# Design review: a nanobody against a Fusarium 3'-5' exonuclease domain-containing protein

Target sequence: MASIADSLTHQLDSLKLVDQPSVVFVDDTTAVSKLVDALDSLPTDKPSIFIDLEGVNLSRHGTISIMQIYDHVAKRTYLVDVYTLGSKCFLTTGSNGQTLKQLLESATIPKVFFDVRNDSDALYGIYQIGLAGIHDLQLMELATRTFSRRCVTGLSKCIEKDAPLSYLERMTWMQTKVKGLELFAPERGGSYEVFNKRPLSEDIESYCAQDVQILPRLWAHYDAKMGQRWREKVMAESKARVRLSQTADFNGNGRHMALAPVGWEYAL

Starting nanobody (VHH): QLQLVESGGGLVQAGGSLRLSCTASGSSPLMGWFRQGPGKEREFVAVIFTLTGETYYVDSVKGRFTISRDNAKNTLYLQMNSLKSEDTAVYYCAAFRGVINLFIYWGKGTRVTVSS

The predicted pose of the binder on its target:
């Protein structure tokens, strides 16, 4: 059997020189127009678009700093500078007059989020974006797990448990995650304000970009395990999560957020 | 852009030692050394994971080469002992970014020549 060192040697020897990183920082309206055009051309039979947000107190009462968008077809990550662009990132038109707002609101363009509730609260409350066409990856894990459905599971644990990562990929993911936490987490002496700094530090850029790049592997893993009945339940609950987040009394904080949807714990 | 600057290459007699250095403009979760000998393809030499300090080497250099890092200075080292003529190559510092779409930043290289 090949050793870990032999496996790493093969992986490293096969790596090709890449001229530039696959991460694009979107901080002006020209770059927004190009982003909209790229996303508008993607296939819709399976999800091509994977999204996450970072912000200070991410909710209707806080801010959105970065919207991470992974184009799985092009293998390209966009970090949209919502902090600098404000509403311009959602309202700027592409070549065909379409906008990022229209793309996010389209029921026919699938978009994958992990636990869409607070992302939807922020997008709707601050920018009046009514998300549609959402596949909630957290609900897909809940639907396909082999243990109790009492509580939902967070993204980092889903990645550790279920993402098919090589040793190299797992080690680089873990180290980028730890570095990011040191910079932003208050319990480690950091501050969420690092997401608002411009230029964005390379460590924060890497932190922002990496998880959305892994989401397609999680999606494929859960999709392969999910029967039609559960697929319908996941889609219905994804819509329900978006609708709940749009209510005036939505509370995105507290232990209630860890509970599974009503009726899911003992469902067959 | 992450920038990498190597130093420490030169001419050395077989059995001798050299220490290569690479100063990076920022951190990276994984750094290493590659080399390209005359008429050969670039090959992996050694890597270090910056969080854990775990290291891996190509078999031909095990026991002779040691990779290390000074985190405070963002400096990567390669201590090369018991040098052989087949170690003659241009040595490149490498830093890795990303998980799924790994990107490698390369230095310009530093030449090591081992004379018999």
């Amino acid at each position: 059997m090949a050793s870990i060192a032999d496996s790493l040697t093969h992986q490293l020897d096969s790596l090709k020189l890449v001229d530039q990183p696959s991460v694009v920082f979107v901080d002006d309206t020209t770059a927004v127009s190009k982003l909209v055009d790229a996303l508008d051309s993607l296939p819709t039979d399976k999800p091509s678009i994977f999204i996450d947000l970072e912000g200070v107190n991410l909710s209707r009462h806080g801010t959105i700093s970065i919207m991470q968008i992974y184009d799985h077809v092009a293998k390209r990550t966009y970090l949209v500078d919502v902090y600098t662009l404000g509403s311009k990132c959602f309202l700027t038109t592409g070549s065909n007059g379409q906008t990022l707002k229209q793309l996010l609101e389209s029921a026919t363009i699938p978009k994958v989020f992990f636990d869409v509730r607070n992302d939807s609260d922020a997008l709707y409350g601050i920018y009046q974006i009514g998300l549609a066409g959402i596949h909630d990856l957290q609900l897909m894990e809940l639907a396909t797990r082999t243990f109790s459905r009492r509580c939902v599971t967070g993204l980092s644990k889903c990645i550790e448990k279920d993402a098919p990562l090589s040793y190299l990929e797992r080690m680089t993911w873990m180290q980028t995650k730890v570095k990011g936490l040191e910079l932003f987490a208050p319990e480690r002496g950091g501050s969420y304000e690092v997401f608002n700094k411009r230029p964005l530090s390379e460590d924060i850029e890497s932190y922002c970009a990496q998880d959305v790049q892994i989401l397609p592997r999680l999606w494929a893993h859960y999709d392969a395990k999910m029967g039609q009945r559960w697929r319908e339940k996941v889609m219905a609950e994804s819509k329900a999560r978006v609708r709940l987040s749009q209510t005036a009394d939505f509370n995105g904080n507290g232990r209630h957020m860890a509970l599974a949807p009503v009726g899911w714990e003992y469902a067959l | 852009q992450l920038q990498l600057v190597e130093s420490g290459g030169g001419l050395v007699q077989a059995g001798g030692s050299l220490r290569l250095s690479c100063t990076a403009s920022g951190s990276s979760p994984l750094m290493g050394w590659f080399r390209q000998g005359p008429g050969k393809e670039r090959e992996f030499v050694a890597v270090i994971f910056t969080l854990t300090g775990e290291t891996y080497y190509v078999d031909s250099v095990k026991g002779r080469f040691t990779i290390s890092r000074d985190n405070a200075k963002n400096t990567l080292y390669l201590q090369m002992n018991s040098l052989k003529s087949e170690d003659t190559a241009v040595y490149y510092c490498a830093a890795f970014r990303g998980v799924i779409n790994l990107f490698i930043y390369w230095g310009k290289g530093t030449r090591v020549t081992v004379s018999s």

The site on this Fusarium protein was largely helical. The starting binder met the target's N-terminal region from Ile4 to Pro21, a helical face from Tyr167 to Val178, the acidic pair Glu202 and Asp203, and a patch from Gln210 to Arg217. Numbering is sequential along each chain and follows no antibody scheme.

Every structure and outcome here was computed, not measured. Each design was made from, and compared with, the best one so far, called the baseline.

1. The model estimated that p.Leu30Asp + p.Tyr56Phe diminished binding. Binder Leu30 had rested on target Thr172, while binder Tyr56 had packed against target Ile4, Ala5 and Leu8 and hydrogen-bonded to Tyr167. The variant could not be placed reliably. Phenylalanine lacks the hydroxyl for that bond, and aspartate is costly to bury, so either change may have hurt. Neither was kept.

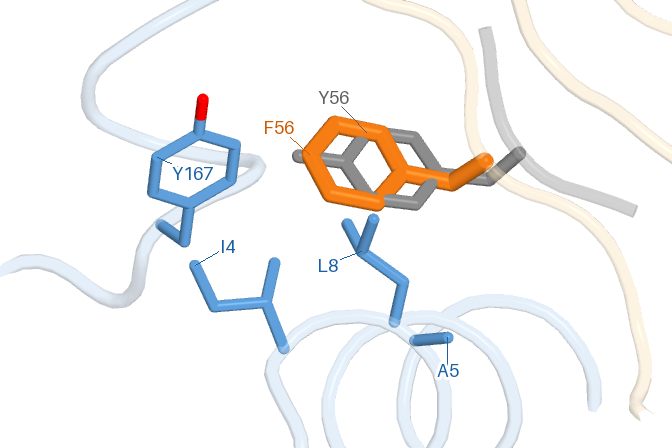
The p.Tyr56Phe change beside target Ile4, Ala5, Leu8 and Tyr167, with the old side chain gray, the new one orange and target residues blue. Here and below, any dashes link polar atoms that lie close in one sampled model; the text counts only contacts that most of the models share.

2. The p.Val99Thr variant showed about the same predicted binding and was not kept. Binder Val99 had contacted target Glu169, Trp173, Gln210 and Ile214. Threonine, similar in shape but carrying a hydroxyl, stayed against Glu169 and Trp173 and hydrogen-bonded to Gln210. Losing the Ile214 contact and the bond from binder Asn101 to the target Lys75 backbone may have offset that gain.

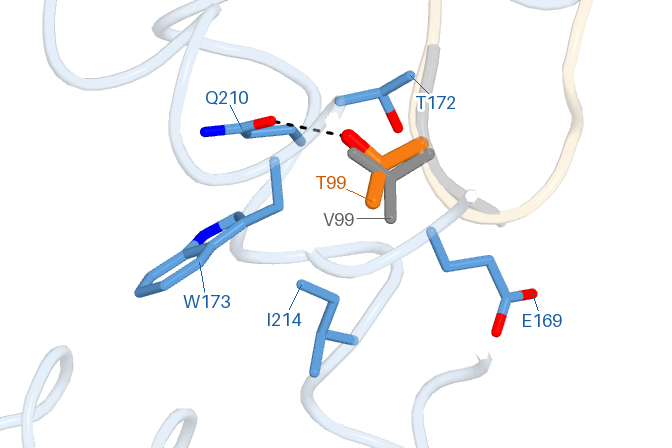
The p.Val99Thr change among target Glu169, Trp173, Gln210 and Ile214.

3. Placed in the baseline, p.Thr52Asn + p.Ile104His left modelled binding about where it was. Binder residue 52 only grazed the target in either form, and His104 lost the isoleucine's packing against target Leu15. Binder Thr50 also lost its backbone bond to target Gln175, and binder Arg97 its salt bridge to target Glu202. The contacts did not explain why these losses were tolerated. The baseline stood.

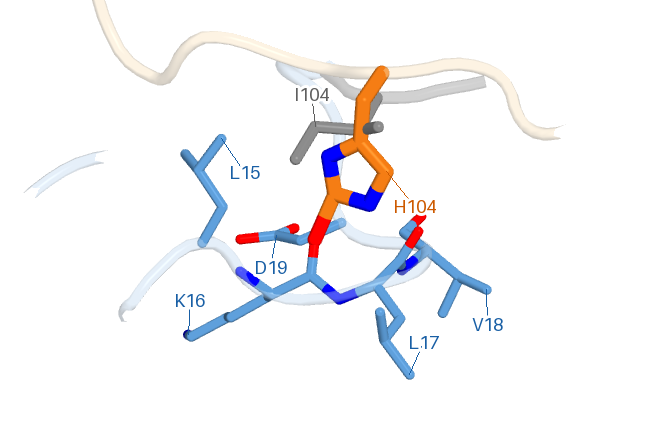
The p.Ile104His change near target Leu15, Lys16, Val18 and Asp19.

4. In the p.Thr52Gly + p.Glu54Asp + p.Phe103Glu + p.Ile104Thr variant, predicted recognition roughly equalled the baseline's. Binder residues 52 and 54 gave up only marginal contacts. Glu103 lost the phenylalanine's packing against target Val18, Gln20 and Pro21, and Thr104 merely brushed target Leu15, suggesting that the two original hydrophobic side chains contributed little. Nothing was carried forward.

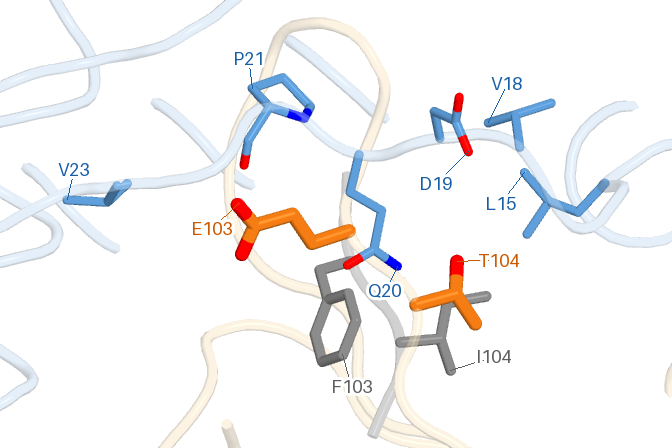
The p.Phe103Glu + p.Ile104Thr changes near target Leu15, Val18, Gln20 and Pro21.

5. Variant p.Pro29Val + p.Glu54Asp + p.Val99Thr + p.Phe103Gln gave a predicted affinity gain and became the baseline. Binder Val29 kept the proline's contact with target Thr172 and made a backbone hydrogen bond to Gln175. Binder Thr99 lay against target Trp173 and bonded to Gln210 and, through its backbone, to Thr172. Binder Asp54 and Gln103 were peripheral. Replacing proline frees a backbone amide and may have let the loops settle, but no change could be credited individually, and p.Val99Thr alone had been neutral.

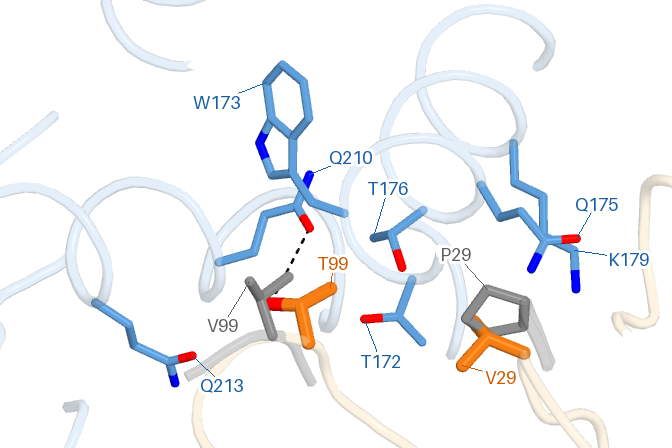
The p.Pro29Val + p.Val99Thr changes with target Thr172, Trp173, Gln175 and Gln210.

6. With p.Ser28His + p.Val29Phe + p.Thr99Ala + p.Ile104His, the binder was predicted to underperform the baseline, which stood. Binder residues 28 and 29 lost their backbone bonds to target Lys179 and Gln175, respectively, and Ala99 lost the threonine's bonds to target Thr172 and Gln210. These losses probably outweighed the additions, which included a backbone bond from binder His104 to target Gln20.

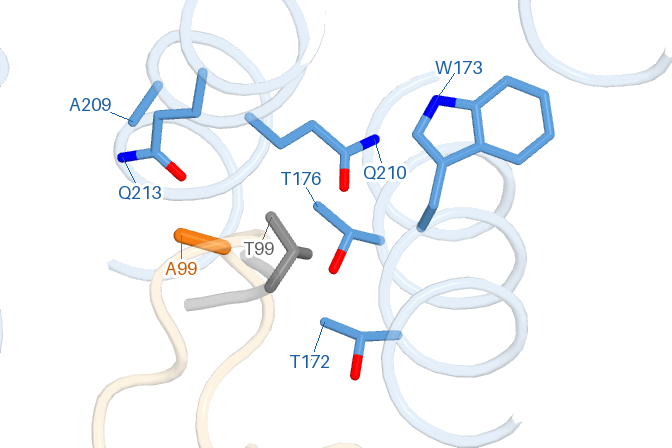
The p.Thr99Ala change with target Thr172, Trp173 and Gln210.

7. The model estimated that p.Leu51Pro + p.Ile100Pro + p.Leu102Trp + p.Ile104Glu greatly diminished binding, and none was kept. Binder Leu51 had contacted target Gln175 and Val178; Ile100, target Glu169, Gln213 and Ile214; Leu102, target Leu168 and Thr172; and Ile104, target Leu15. No dependable complex emerged. The prolines may have distorted the contact loops, or the tryptophan may have been too bulky.

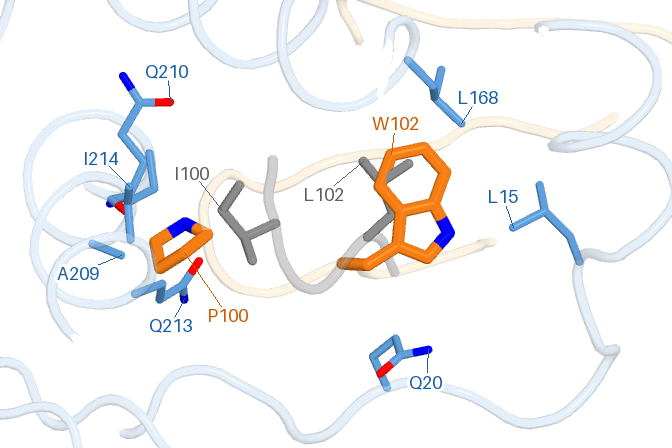
The p.Ile100Pro + p.Leu102Trp changes, overlaid on the earlier design's pose, with target Leu168, Gln213 and Ile214.

8. The p.Val29Ser + p.Thr50Met + p.Thr99Tyr + p.Ile100Arg variant showed far poorer predicted binding and was dropped. Its position on the target was uncertain. Binder Thr50 and Thr99 had hydrogen-bonded to target Lys179 and Gln210, respectively. Methionine has no hydroxyl, and tyrosine and arginine could have crowded the surface around target Trp173 and Ile214, where smaller residues had fitted.

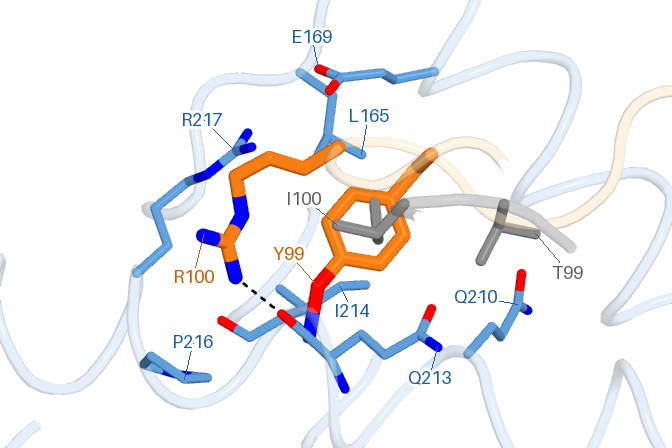
The p.Thr99Tyr + p.Ile100Arg changes with target Glu169, Gln210, Ile214 and Arg217.

9. Placed in the baseline, p.Val47Tyr + p.Tyr56Ile + p.Ile100Arg + p.Ile104Thr shifted modelled binding very unfavorably and was discarded. Binder Val47 had sat against target Leu12, and binder Tyr56 against target Ala5, Leu8 and Tyr167. Without a trustworthy pose, the cause stayed open. Candidates included crowding at Leu12, loss of the Tyr167 hydrogen bond, and a positive charge at binder position 100, near target Arg217.

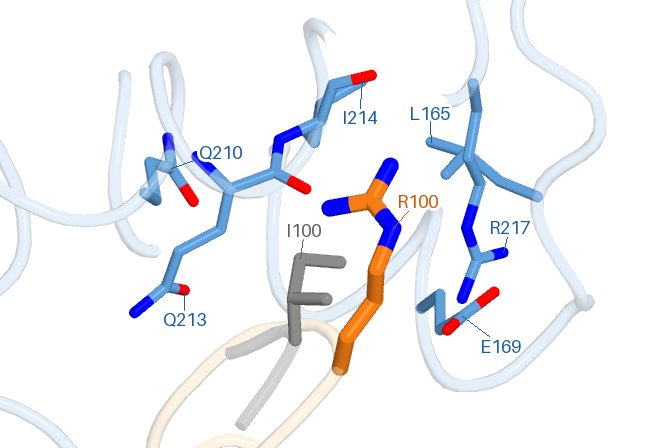
The p.Ile100Arg change with target Glu169, Gln213, Ile214 and Arg217.

10. In the p.Leu102Tyr + p.Ile104His variant, predicted recognition improved, and both changes entered the baseline. Binder Tyr102 retained the leucine's packing against target Leu168 and Thr172 and added hydrogen bonds to the Leu168 backbone and to Thr172. Binder His104 only skimmed target Leu15, Lys16 and Val18. Tyrosine, which offers both a ring and a hydroxyl, was the likelier contributor, although it was not tested alone.

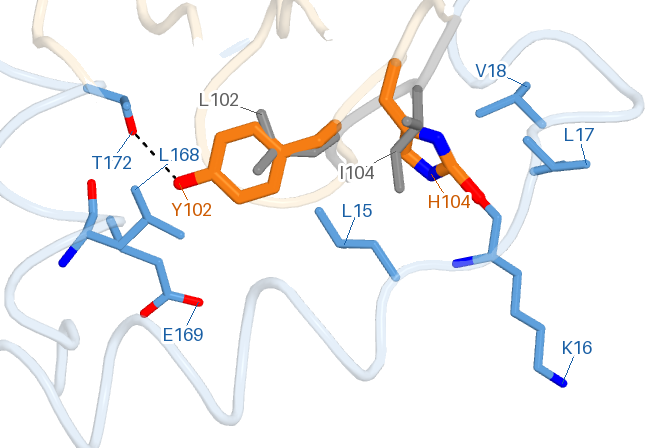
The p.Leu102Tyr + p.Ile104His changes with target Leu15, Val18, Leu168 and Thr172.

11. Variant p.Ser27Tyr + p.Arg97Ser gave a large predicted affinity loss and was not kept. Binder Ser27 had hydrogen-bonded to target Lys179, Asp203 and, through its backbone, Glu202, while binder Arg97 had formed a salt bridge with that same glutamate. The model found no convincing arrangement, plausibly because both changes disturbed the binder's hold on this charged patch.

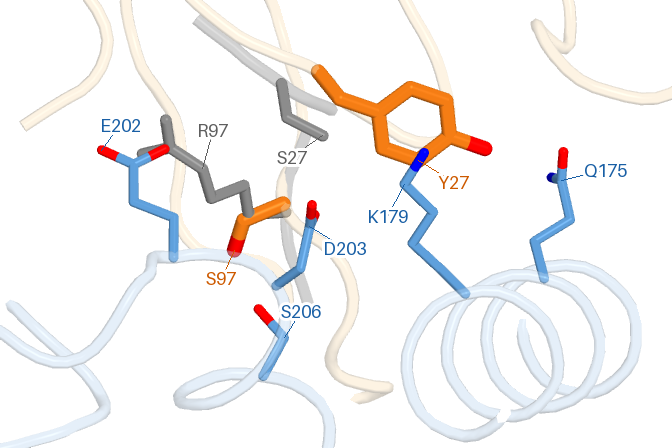
The p.Ser27Tyr + p.Arg97Ser changes with target Lys179, Glu202 and Asp203.

12. With p.Arg97Tyr, the binder was predicted to fall far short of the baseline, so arginine stayed. Tyrosine still lay against target Glu202 but could not form the salt bridge, and binder Ser27 lost its bond to target Asp203. This single change suggested that packing could not substitute for positive charge here.

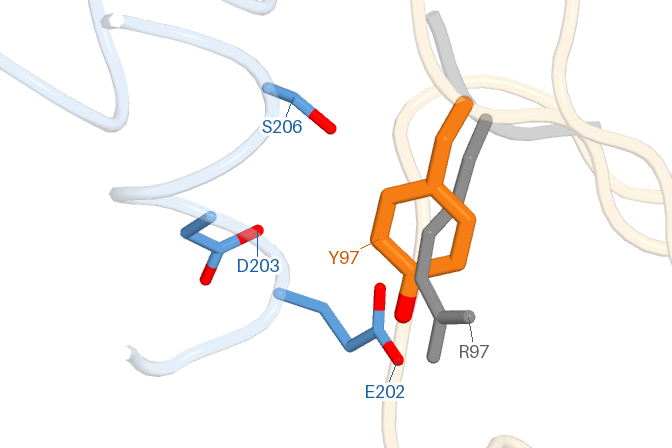
The p.Arg97Tyr change with target Glu202, Asp203 and Ser206.

13. The model estimated that p.Phe49Gln sharply diminished binding, and phenylalanine was retained. Its ring had rested on target Tyr167, Leu168, Met171 and Gln175, whereas the variant could not be positioned with confidence. A flexible, polar glutamine was probably a poor cover for this largely hydrophobic face.

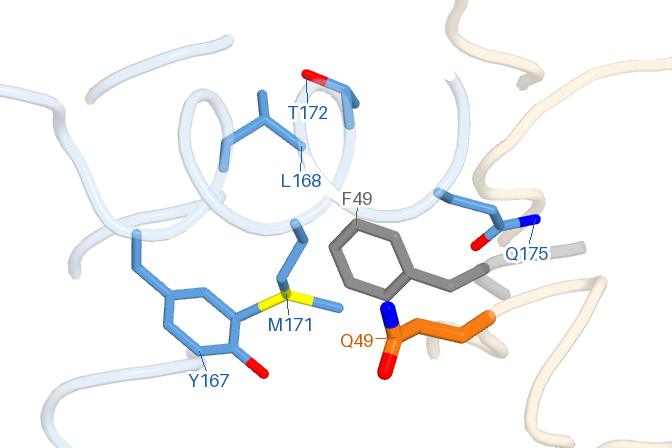
The p.Phe49Gln change with target Tyr167, Leu168, Met171 and Gln175.

14. The p.Thr52Phe variant showed better predicted binding and became the baseline. Binder Thr52 had scarcely reached target Met171 and Gln175. Phenylalanine packed against both, and against Met174, and made a backbone bond to Gln175. Binder Leu51 also gained contact with target Lys179. Aromatic rings pair well with methionine, and the ring's reach may explain why it helped where the designs carrying asparagine or glycine had been neutral.

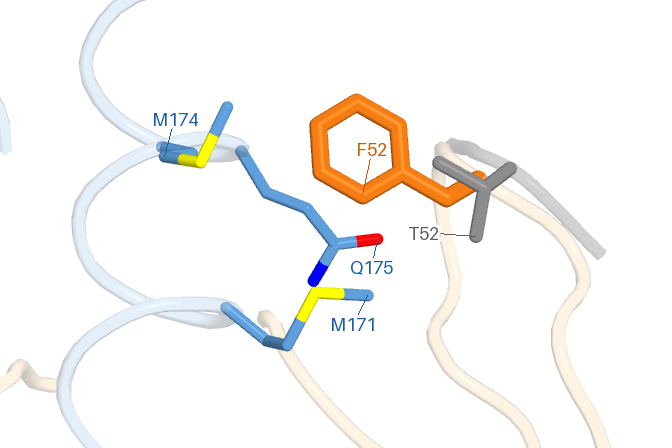
The p.Thr52Phe change with target Met171, Met174 and Gln175.

15. Placed in the baseline, p.Tyr102Leu + p.His104Tyr shifted modelled binding unfavorably and was dropped. Binder Leu102 lost the tyrosine's hydrogen bonds and hardly touched target Leu168. Binder His104 had by now settled against target Val18 and bonded to its backbone; Tyr104 instead contacted and bonded to target Lys16 and Gln20. The result supported a role for Tyr102, again without isolating it.

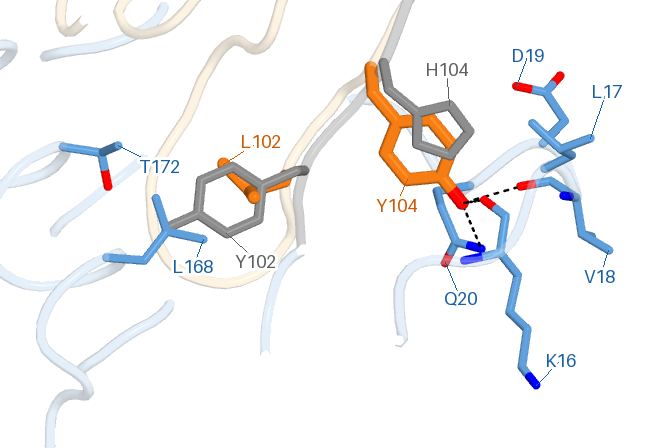
The p.Tyr102Leu + p.His104Tyr changes with target Lys16, Val18, Gln20, Leu168 and Thr172.

16. In the p.Asn101Tyr variant, predicted recognition was poorer than in the baseline, which stood. Binder Asn101 had lightly touched target Ser22, Tyr70 and Lys75, whereas tyrosine lay against target Gln213 and bonded to Arg217. However, binder Ile100 lost its Gln213 contact, and binder Thr99 exchanged its hold on target Trp173 and Gln210 for packing against Ser206 and Ala209. The larger residue apparently shifted the loop at its neighbors' expense.

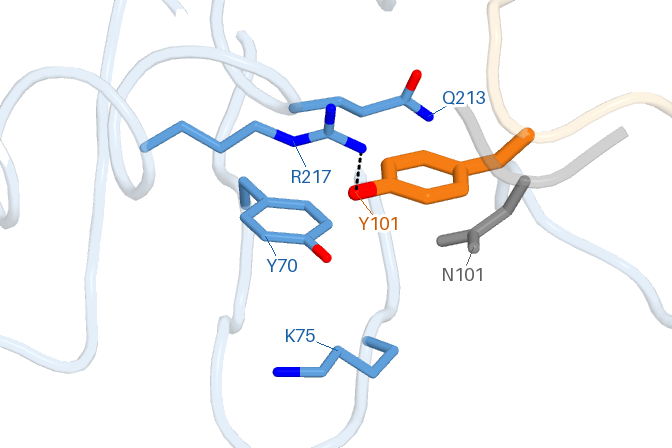
The p.Asn101Tyr change with target Tyr70, Lys75, Gln213 and Arg217.

Design 14 was the best overall, with a confidently modelled interface and far better predicted binding than the start. It carried p.Pro29Val + p.Thr52Phe + p.Glu54Asp + p.Val99Thr + p.Leu102Tyr + p.Phe103Gln + p.Ile104His.

Final sequence: QLQLVESGGGLVQAGGSLRLSCTASGSSVLMGWFRQGPGKEREFVAVIFTLFGDTYYVDSVKGRFTISRDNAKNTLYLQMNSLKSEDTAVYYCAAFRGTINYQHYWGKGTRVTVSS

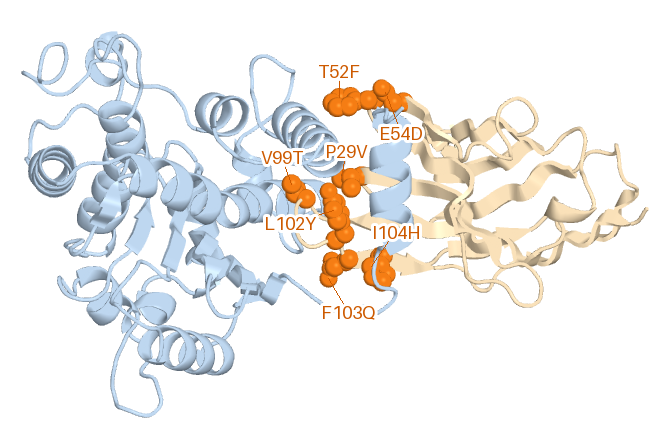
The final complex, with the target pale blue, the binder pale orange and side chains that differ from the start as orange spheres.

The predictions favored a binder that covered the target's Tyr167 to Gln175 face with aromatic side chains and met target Glu202 with a positive charge. Single changes gave the clearest support to binder Phe49, Phe52 and Arg97. Combined changes suggested, less firmly, tyrosines that both pack and hydrogen-bond at binder positions 56 and 102, a small polar residue at 27, valine at 29, compact threonine or valine at 99, and isoleucine at 100. Binder positions 54, 103 and 104 appeared more tolerant.

The predictions disfavored polar glutamine at binder position 49, loss of the charge at 97, and a bulky ring at 101. Proline at 51 or 100 and arginine at 100 also warranted caution, although they were tried only alongside other changes.